# Reshaping a nanobody against an archaeal DUF167 protein

The target is a DUF167 domain-containing protein from a Candidatus Woesearchaeota archaeon, possibly just one domain of it: MSTTLDIKSHIHNNLLNIKVVPHSSQNKIKIESGQIKVYLQAPPEKDKANLALLKFLNKECGLKAVIKSGLHSREKVLEIIN

The starting binder is a 122-residue nanobody: QVQLAESGGGLVQAGGSLRLSCAASGRTSSLYYMGWFRQAPGKERDFVAGINWLFGIIYYADSVKGRFTITRDNYKNTLYLQMDSLKPEDTAVYYCKGYLFYEGLDYNSYVWGQGTLVTVSS

Here is the predicted structure of the unmutated complex.
């Protein structure tokens, strides 16, 4: 949660590139090798992970997002709604 | 093809209310997310409220929270925006936007409605 400012600094042209890691022990965000990874407690099923992702980013980071690409991939491009 | 048609705009005094509608027609099963944006004269188009059609997640701009309510009618494929406690600052053309998905699961297409004018006078 302390990385909210860090994740927002990676938004370029309202786009945010992330990788989802489901079935984790806790919800958290890490920046590793220039890539934003979002760890989610949600099961690996794509629909459940996608819902958990959007809820987590909204509640914890204040971000409003739509999945622009990678709906069924762990590698996603999100469009940030302003 | 999906087409969006807004209605419900008009002139209202400050403190008043309006309800906007956005009716979706055509291949509406392609809609993933629908939202309202507004554009005041000389300004860029700003987000107002939106709903993720698949998951039911609702977003509001901070400036309208507690005054505006977004709802949907899945039966009619219609998005509504109830606007209460209107202020002169809410004066704008309000646009409905739909995000479409297609084969390959990538969203590269949007559809906009034509807009409906809301004027809030003192």
């Amino acid at each position: 949660m302390s990385t909210t400012l860090d994740i927002k600094s990676h938004i370029h042209n309202n786009l945010l590139n992330i990788k989802v890691v489901p079935h984790s022990s806790q919800n958290k965000i890490k920046i590793e090798s220039g890539q934003i990874k979002v760890y989610l407690q949600a099961p690996p099923e794509k629909d459940k992970a996608n819902l958990a992702l959007l809820k987590f980013l909204n509640k914890e980071c204040g971000l409003k997002a739509v999945i622009k690409s990678g709906l069924h991939s762990r590698e996603k491009v999100l469009e940030i709604i302003n | 093809q999906v087409q969006l048609a807004e209605s419900g705009g008009g002139l209202v005094q400050a403190g008043g209310s309006l309800r906007l509608s956005c009716a979706a027609s055509g291949r509406t099963s392609s809609l993933y997310y629908m939202g309202w944006f507004r554009q005041a004269p000389g300004k860029e188009r700003d987000f107002v409220a939106g709903i993720n059609w698949l998951f039911g997640i609702i977003y509001y701009a901070d400036s309208v929270k507690g005054r505006f309510t977004i709802t949907r009618d899945n039966y009619k494929n219609t998005l509504y925006l109830q606007m209460d406690s209107l202020k002169p600052e809410d004066t704008a053309v309000y646009y409905c936007k739909g995000y479409l998905f297609y084969e390959g699961l990538d969203y590269n297409s949007y559809v906009w409605g034509q807009g409906t004018l809301v004027t809030v006078s003192s």

Numbering runs sequentially along each chain. The site spans a target helix, from Asp47 to Asn58, and neighbouring strands and loops bearing Val66, Lys68, Glu79 and Ile81. The nanobody's CDR2 loop covers the helix, CDR1 and CDR3 meet the strands, and framework Phe47 rests against the target's C-terminus.

All structures and effects here are computed predictions, with no experiment behind them. Each candidate is compared with its parent, the best design so far.

## 1. Y33A, F55Y, Y102I, Y107S

With Y33A, F55Y, Y102I and Y107S, predicted affinity sinks below the parent's. In the parent, binder Tyr33 lies against target Val66 and Ile81, and binder Phe55 covers the helix. Alanine could leave that strand patch uncovered, but the candidate has no reliable pose, and no single swap can be blamed.

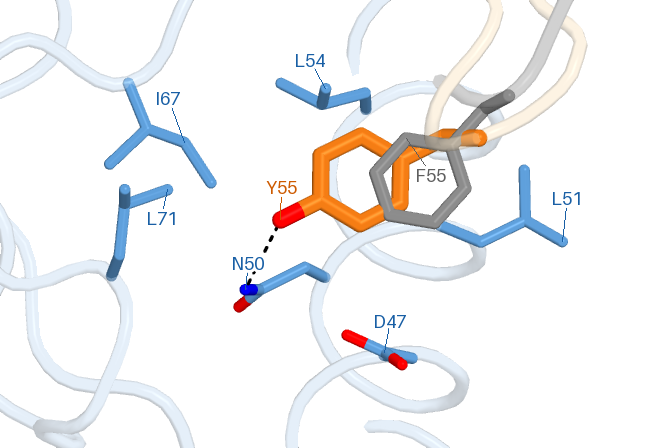
F55Y beside target Asp47, Asn50, Leu51 and Leu54, with the old side chain gray, the new one orange and target residues blue. In every panel, a dashed line is a polar contact in that particular model; the text follows the consensus of the predictions, so the two can differ.

## 2. Y107F

Here Y107F is examined, and modelled binding is essentially unaffected. Either ring only grazes target Lys68, so the hydroxyl seems to contribute little. The parent stays.

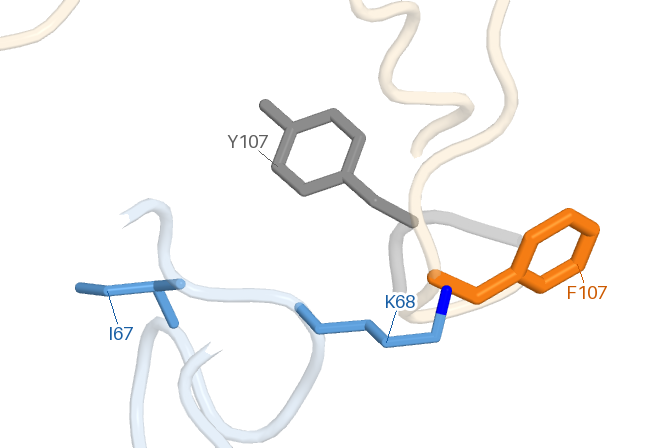
Y107F near target Ile67 and Lys68.

## 3. L54R

In this model, L54R appears to leave the nanobody far better at binding. Its Leu54, in CDR2, has no consistent partner, whereas the longer, positively charged arginine forms a salt bridge with target Asp47. That pairing likely explains the gain, though binder Tyr32 also picks up target Ile67. The swap is carried forward.

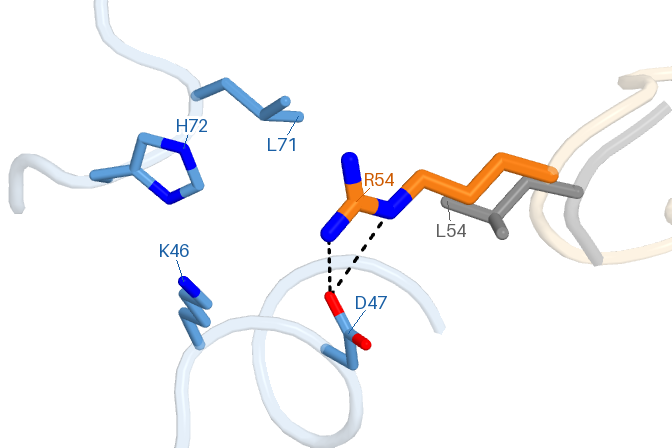
L54R with target Lys46, Asp47, Leu71 and His72.

## 4. R54H, Y59R

The R54H, Y59R candidate's predicted affinity falls far below the parent's. No dependable pose emerges, so we can only reason from what is removed. Histidine, shorter and mostly neutral, is a poor substitute in the bridge to target Asp47. Binder Tyr59, also replaced, normally leans on target Asn58 and Lys64 and hydrogen-bonds to the Ala65 backbone.

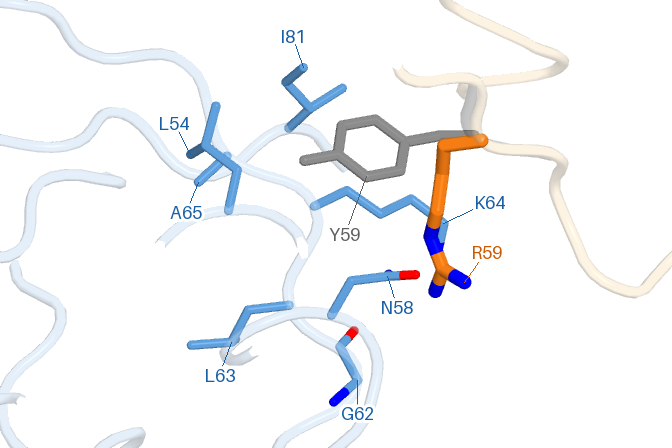
Y59R laid onto the parent's pose, near target Asn58, Lys64 and Ala65.

## 5. Y32F, R54V, I57Q, Y110N

Next come Y32F, R54V, I57Q and Y110N, which together sharply diminish computed binding. The candidate cannot be placed with confidence. Valine cannot pair with target Asp47, glutamine brings a polar group to target Leu51 and Leu54, and asparagine may fall short of target Glu79. Any of these could matter, as could the lost hydroxyl at binder position 32.

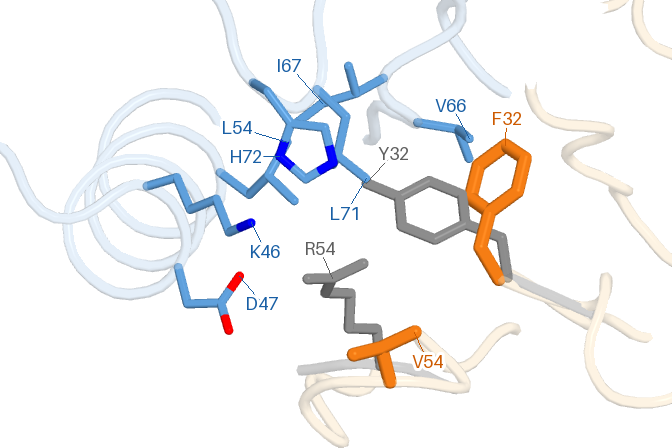
Y32F and R54V laid onto the parent's pose, with target Asp47, Ile67 and Leu71.

## 6. F55Y, F101Y, Y102I, Y107V

F55Y, F101Y, Y102I and Y107V appear to make a better binder in the model. Binder Tyr55 keeps the ring's seat on the helix and adds hydrogen bonds to target Asp47 and Asn50. Binder residue 101 still touches target Leu71, while 102 and 107 remain peripheral. The Tyr55 hydroxyl is thus the likeliest contributor, although it is not tested alone. All four swaps are kept.

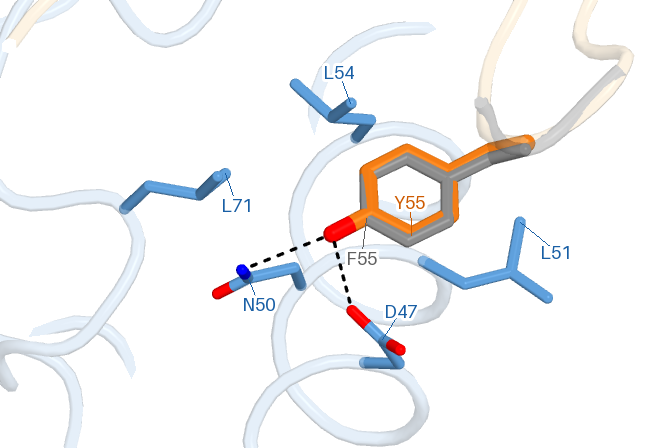
F55Y among target Asp47, Asn50, Leu51 and Leu54.

## 7. R54N

The R54N candidate's affinity is predicted to drop far below the parent's. The short, neutral asparagine loses the salt bridge to target Asp47, and binder Tyr55 loses its hydrogen bond to the same carboxylate. This single swap suggests that the arginine both supplies charge and steadies its neighbour.

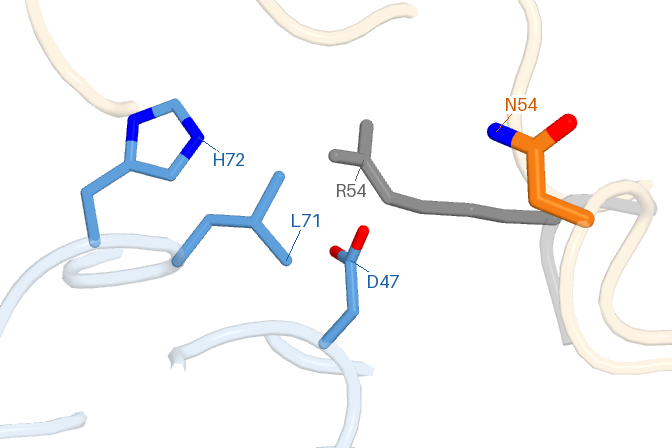
R54N near target Asp47, Leu71 and His72.

## 8. Y33F, N108L

Here Y33F and N108L are examined, and predicted binding is greatly enhanced. Binder Phe33 covers target Val66 and Ile81 as the tyrosine does. Binder Asn108 has no steady partner, but leucine lies along target Val66, Ile67 and Lys68, with a main-chain hydrogen bond to Lys68. Binder Tyr101 and Glu103 also gain contacts along target Ser69 to His72.

Both swaps plausibly suit this nonpolar surface, where burying a polar group is costly. This candidate becomes the parent.

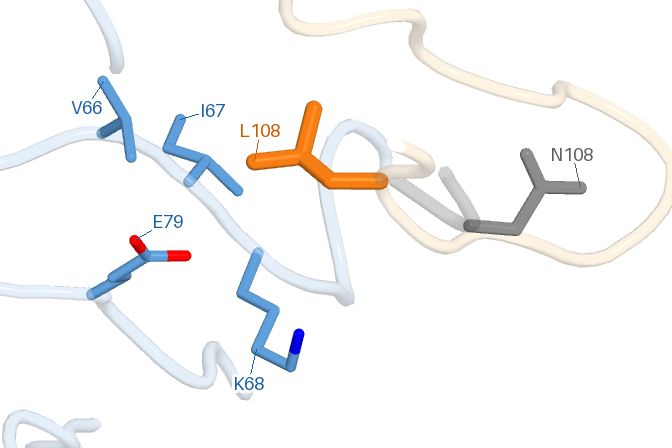
N108L with target Val66, Ile67, Lys68 and Glu79.

## 9. E103Y

In this model, E103Y leaves the nanobody no better or worse at binding. Glutamate hydrogen-bonds to target His72, while tyrosine gives up that bond and rests against target Leu71 and His72. The trade seems even, and the glutamate stays.

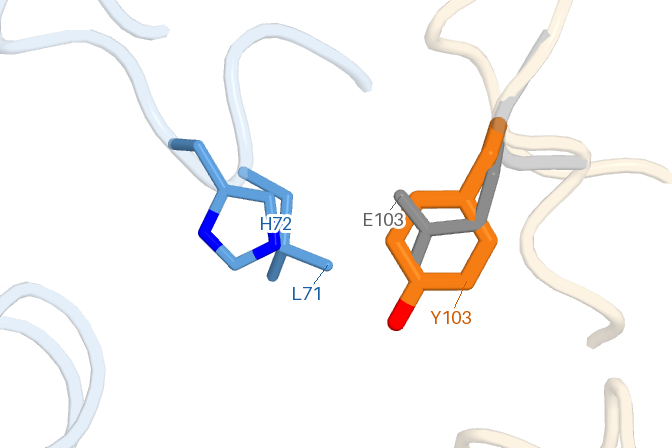
E103Y beside target Leu71 and His72.

## 10. Y32F, N52V, R54Q, Y101L

With Y32F, N52V, R54Q and Y101L, expected affinity sinks below the parent's. Glutamine reduces the salt bridge with target Asp47 to a hydrogen bond. Replacing the tyrosines removes their bonds to the target backbone at Ile67, Gly70 and Leu71. New contacts, including binder Val52 against target Leu54, apparently do not compensate.

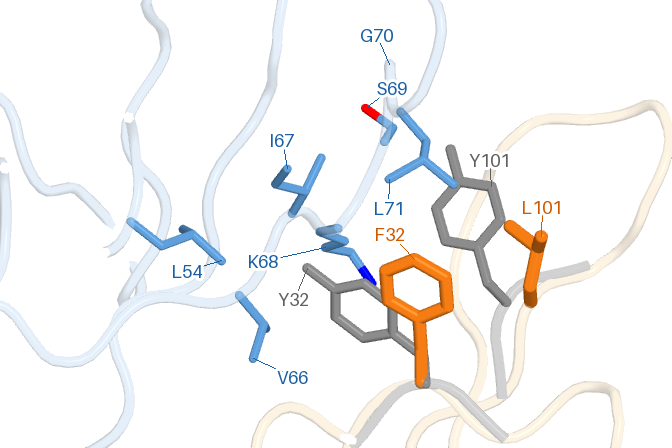
Y101L and Y32F along target Val66 to Leu71.

## 11. Y55N, Y59R

Y55N and Y59R are tried together, and modelled binding is greatly diminished. Binder Asn55 lets go of the helix, and the nanobody adopts a different pose, with its Arg59 bridging to target Glu79. A new salt bridge seems a poor exchange for two well-seated rings.

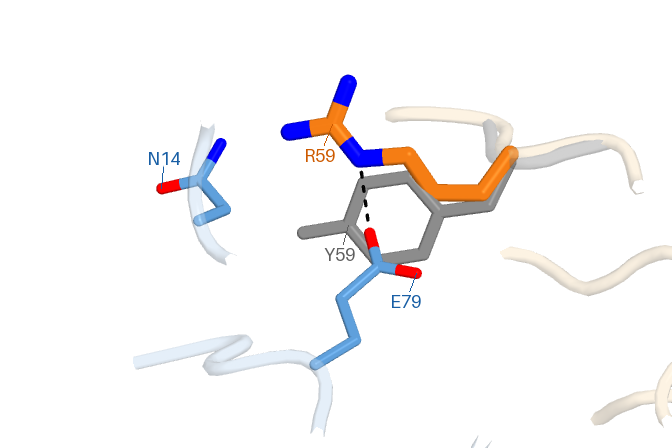
Y59R near target Asn14 and Glu79, with the parent laid onto the new pose.

## 12. Y32S, Y99P

Y32S and Y99P appear to leave a far worse binder in the model, with no trustworthy pose. Both parent rings contact target Val66, and binder Tyr99 also reaches target Ile81. Smaller side chains probably uncover this patch, and proline may distort CDR3 as well.

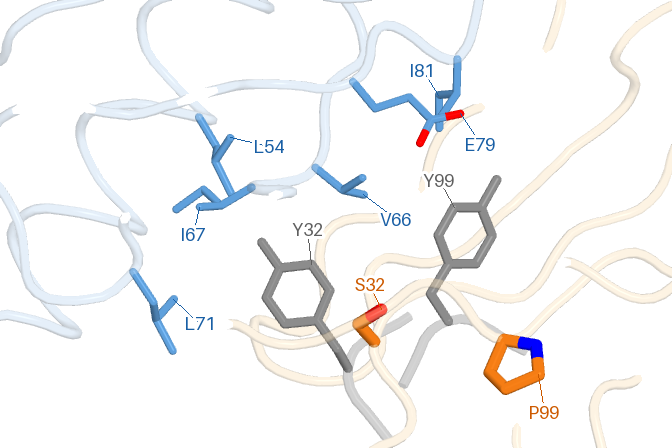
Y32S and Y99P with target Val66, Ile67, Glu79 and Ile81.

## 13. F33Y, Y55F, V107Y, L108N

F33Y, Y55F, V107Y and L108N restore four starting residues, and predicted affinity falls far below the parent's. Binder Phe55 still covers the helix but cannot hydrogen-bond through its ring to target Asp47 and Asn50. Binder residues 33 and 108 both lose target Val66. The main-chain bond to target Lys68 survives, which suggests that leucine's particular contribution is its nonpolar packing.

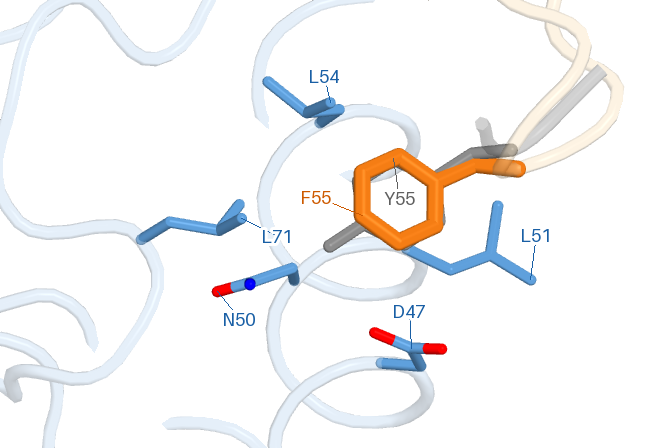
Y55F among target Asp47, Asn50, Leu51, Leu54 and Leu71.

## 14. Y101D

Here Y101D is examined, and computed binding is diminished. Aspartate still touches target Leu71 but loses target Ser69 and the bonds to the Gly70 and Leu71 backbone. The binder's links to target Asp47 and His72 also disappear, so the tyrosine may help position the wider interface.

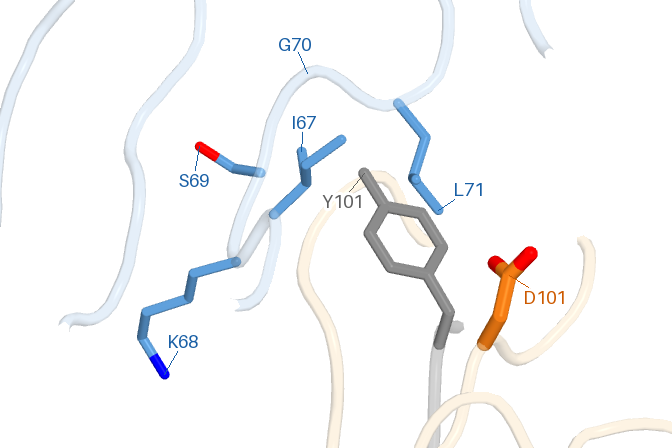
Y101D alongside target Ile67 to Leu71.

## 15. I57P, D106N

In this model, I57P and D106N leave the nanobody worse at binding. Binder Ile57 spans target Leu51, Leu54 and Lys55, of which proline retains only Leu54. Binder Asn106 lacks the aspartate's bonds to the target backbone at Gly70 and Leu71, and the bridge to target Asp47 is lost too. Either swap could contribute.

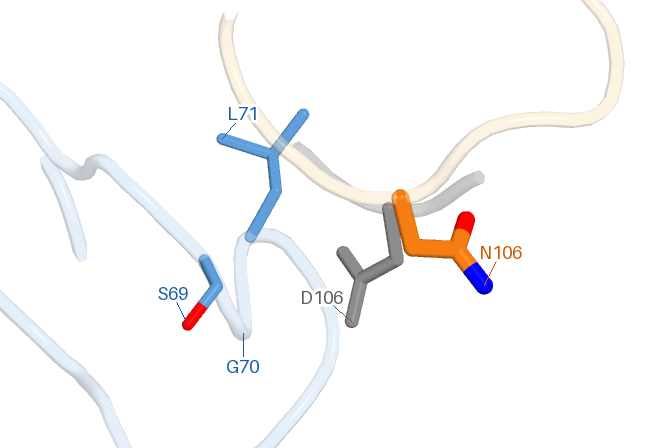
D106N near target Ser69, Gly70 and Leu71.

## 16. D106S

The D106S candidate's predicted affinity stays about level with the parent's, and the swap is not kept. Serine also gives up the bonds to target Gly70 and Leu71, while binder Tyr101 shifts its hydrogen bonding to the backbone of target Ile67. The aspartate therefore looks dispensable, pointing to proline as the likelier problem in the previous candidate.

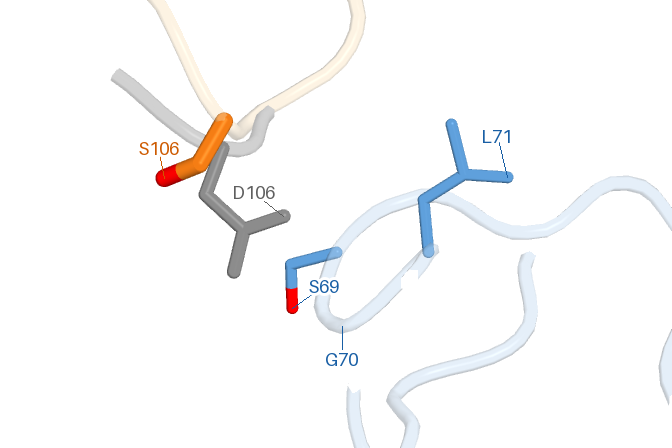
D106S near target Ser69, Gly70 and Leu71.

## 17. F33Y, Y59F

F33Y and Y59F are examined together, and predicted binding is diminished. Binder Phe59 stays against target Asn58 and Lys64 but loses the bond to the Ala65 backbone. Binder Tyr33 keeps the contacts with target Val66 and Ile81. The missing bond is the visible loss, though a hydroxyl on that nonpolar patch may also cost something.

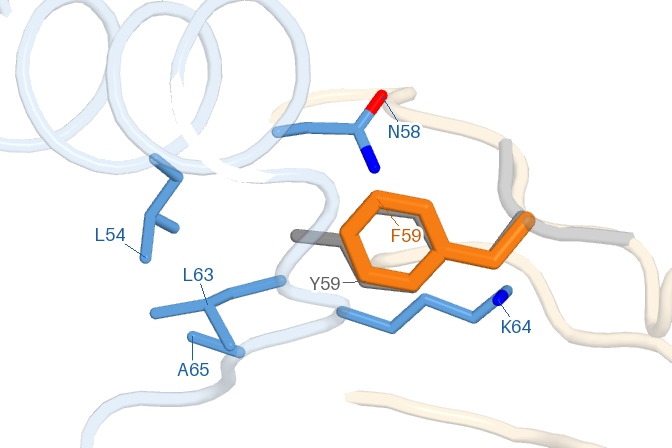
Y59F with target Asn58, Lys64 and Ala65.

## The best design and what the target favors

Candidate 8 is best overall, with a confidently modelled interface and far better predicted binding than the start. It carries Y33F, L54R, F55Y, F101Y, Y102I, Y107V and N108L.

Its sequence is: QVQLAESGGGLVQAGGSLRLSCAASGRTSSLYFMGWFRQAPGKERDFVAGINWRYGIIYYADSVKGRFTITRDNYKNTLYLQMDSLKPEDTAVYYCKGYLYIEGLDVLSYVWGQGTLVTVSS

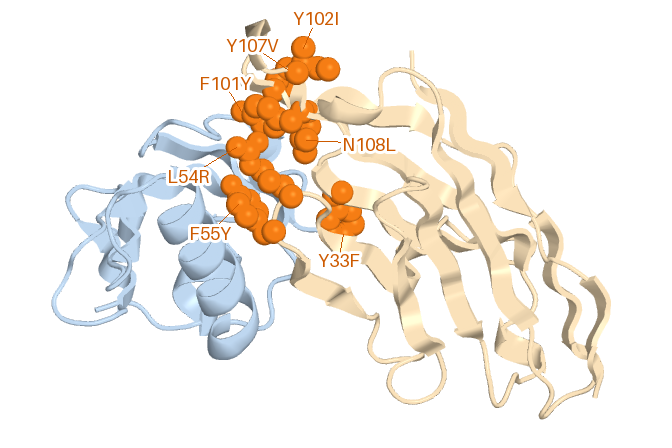
The final complex, with the target pale blue, the binder pale orange and side chains that differ from the start as orange spheres.

Against the helix, the predictions favor arginine at binder position 54 to pair with target Asp47, tyrosine at 55 to pack and hydrogen-bond, and a nonpolar side chain such as isoleucine at 57. Tyrosine at binder position 59 is favored for reaching the backbone of target Ala65.

Over target Val66 and Ile81, they favor hydrophobic cover from binder Phe33, Tyr99 and Leu108. Binder Tyr32 and Tyr101 add both packing and bonds to the target backbone, while binder Phe47 and Tyr110 retain their starting contacts. Binder positions 103, 106 and 107 tolerate the single swaps tried.

The predictions argue against removing the charge at binder position 54 and, mostly from combined swaps, against shrinking the interface rings, dropping their hydrogen-bonding hydroxyls, or putting proline at 57 or 99.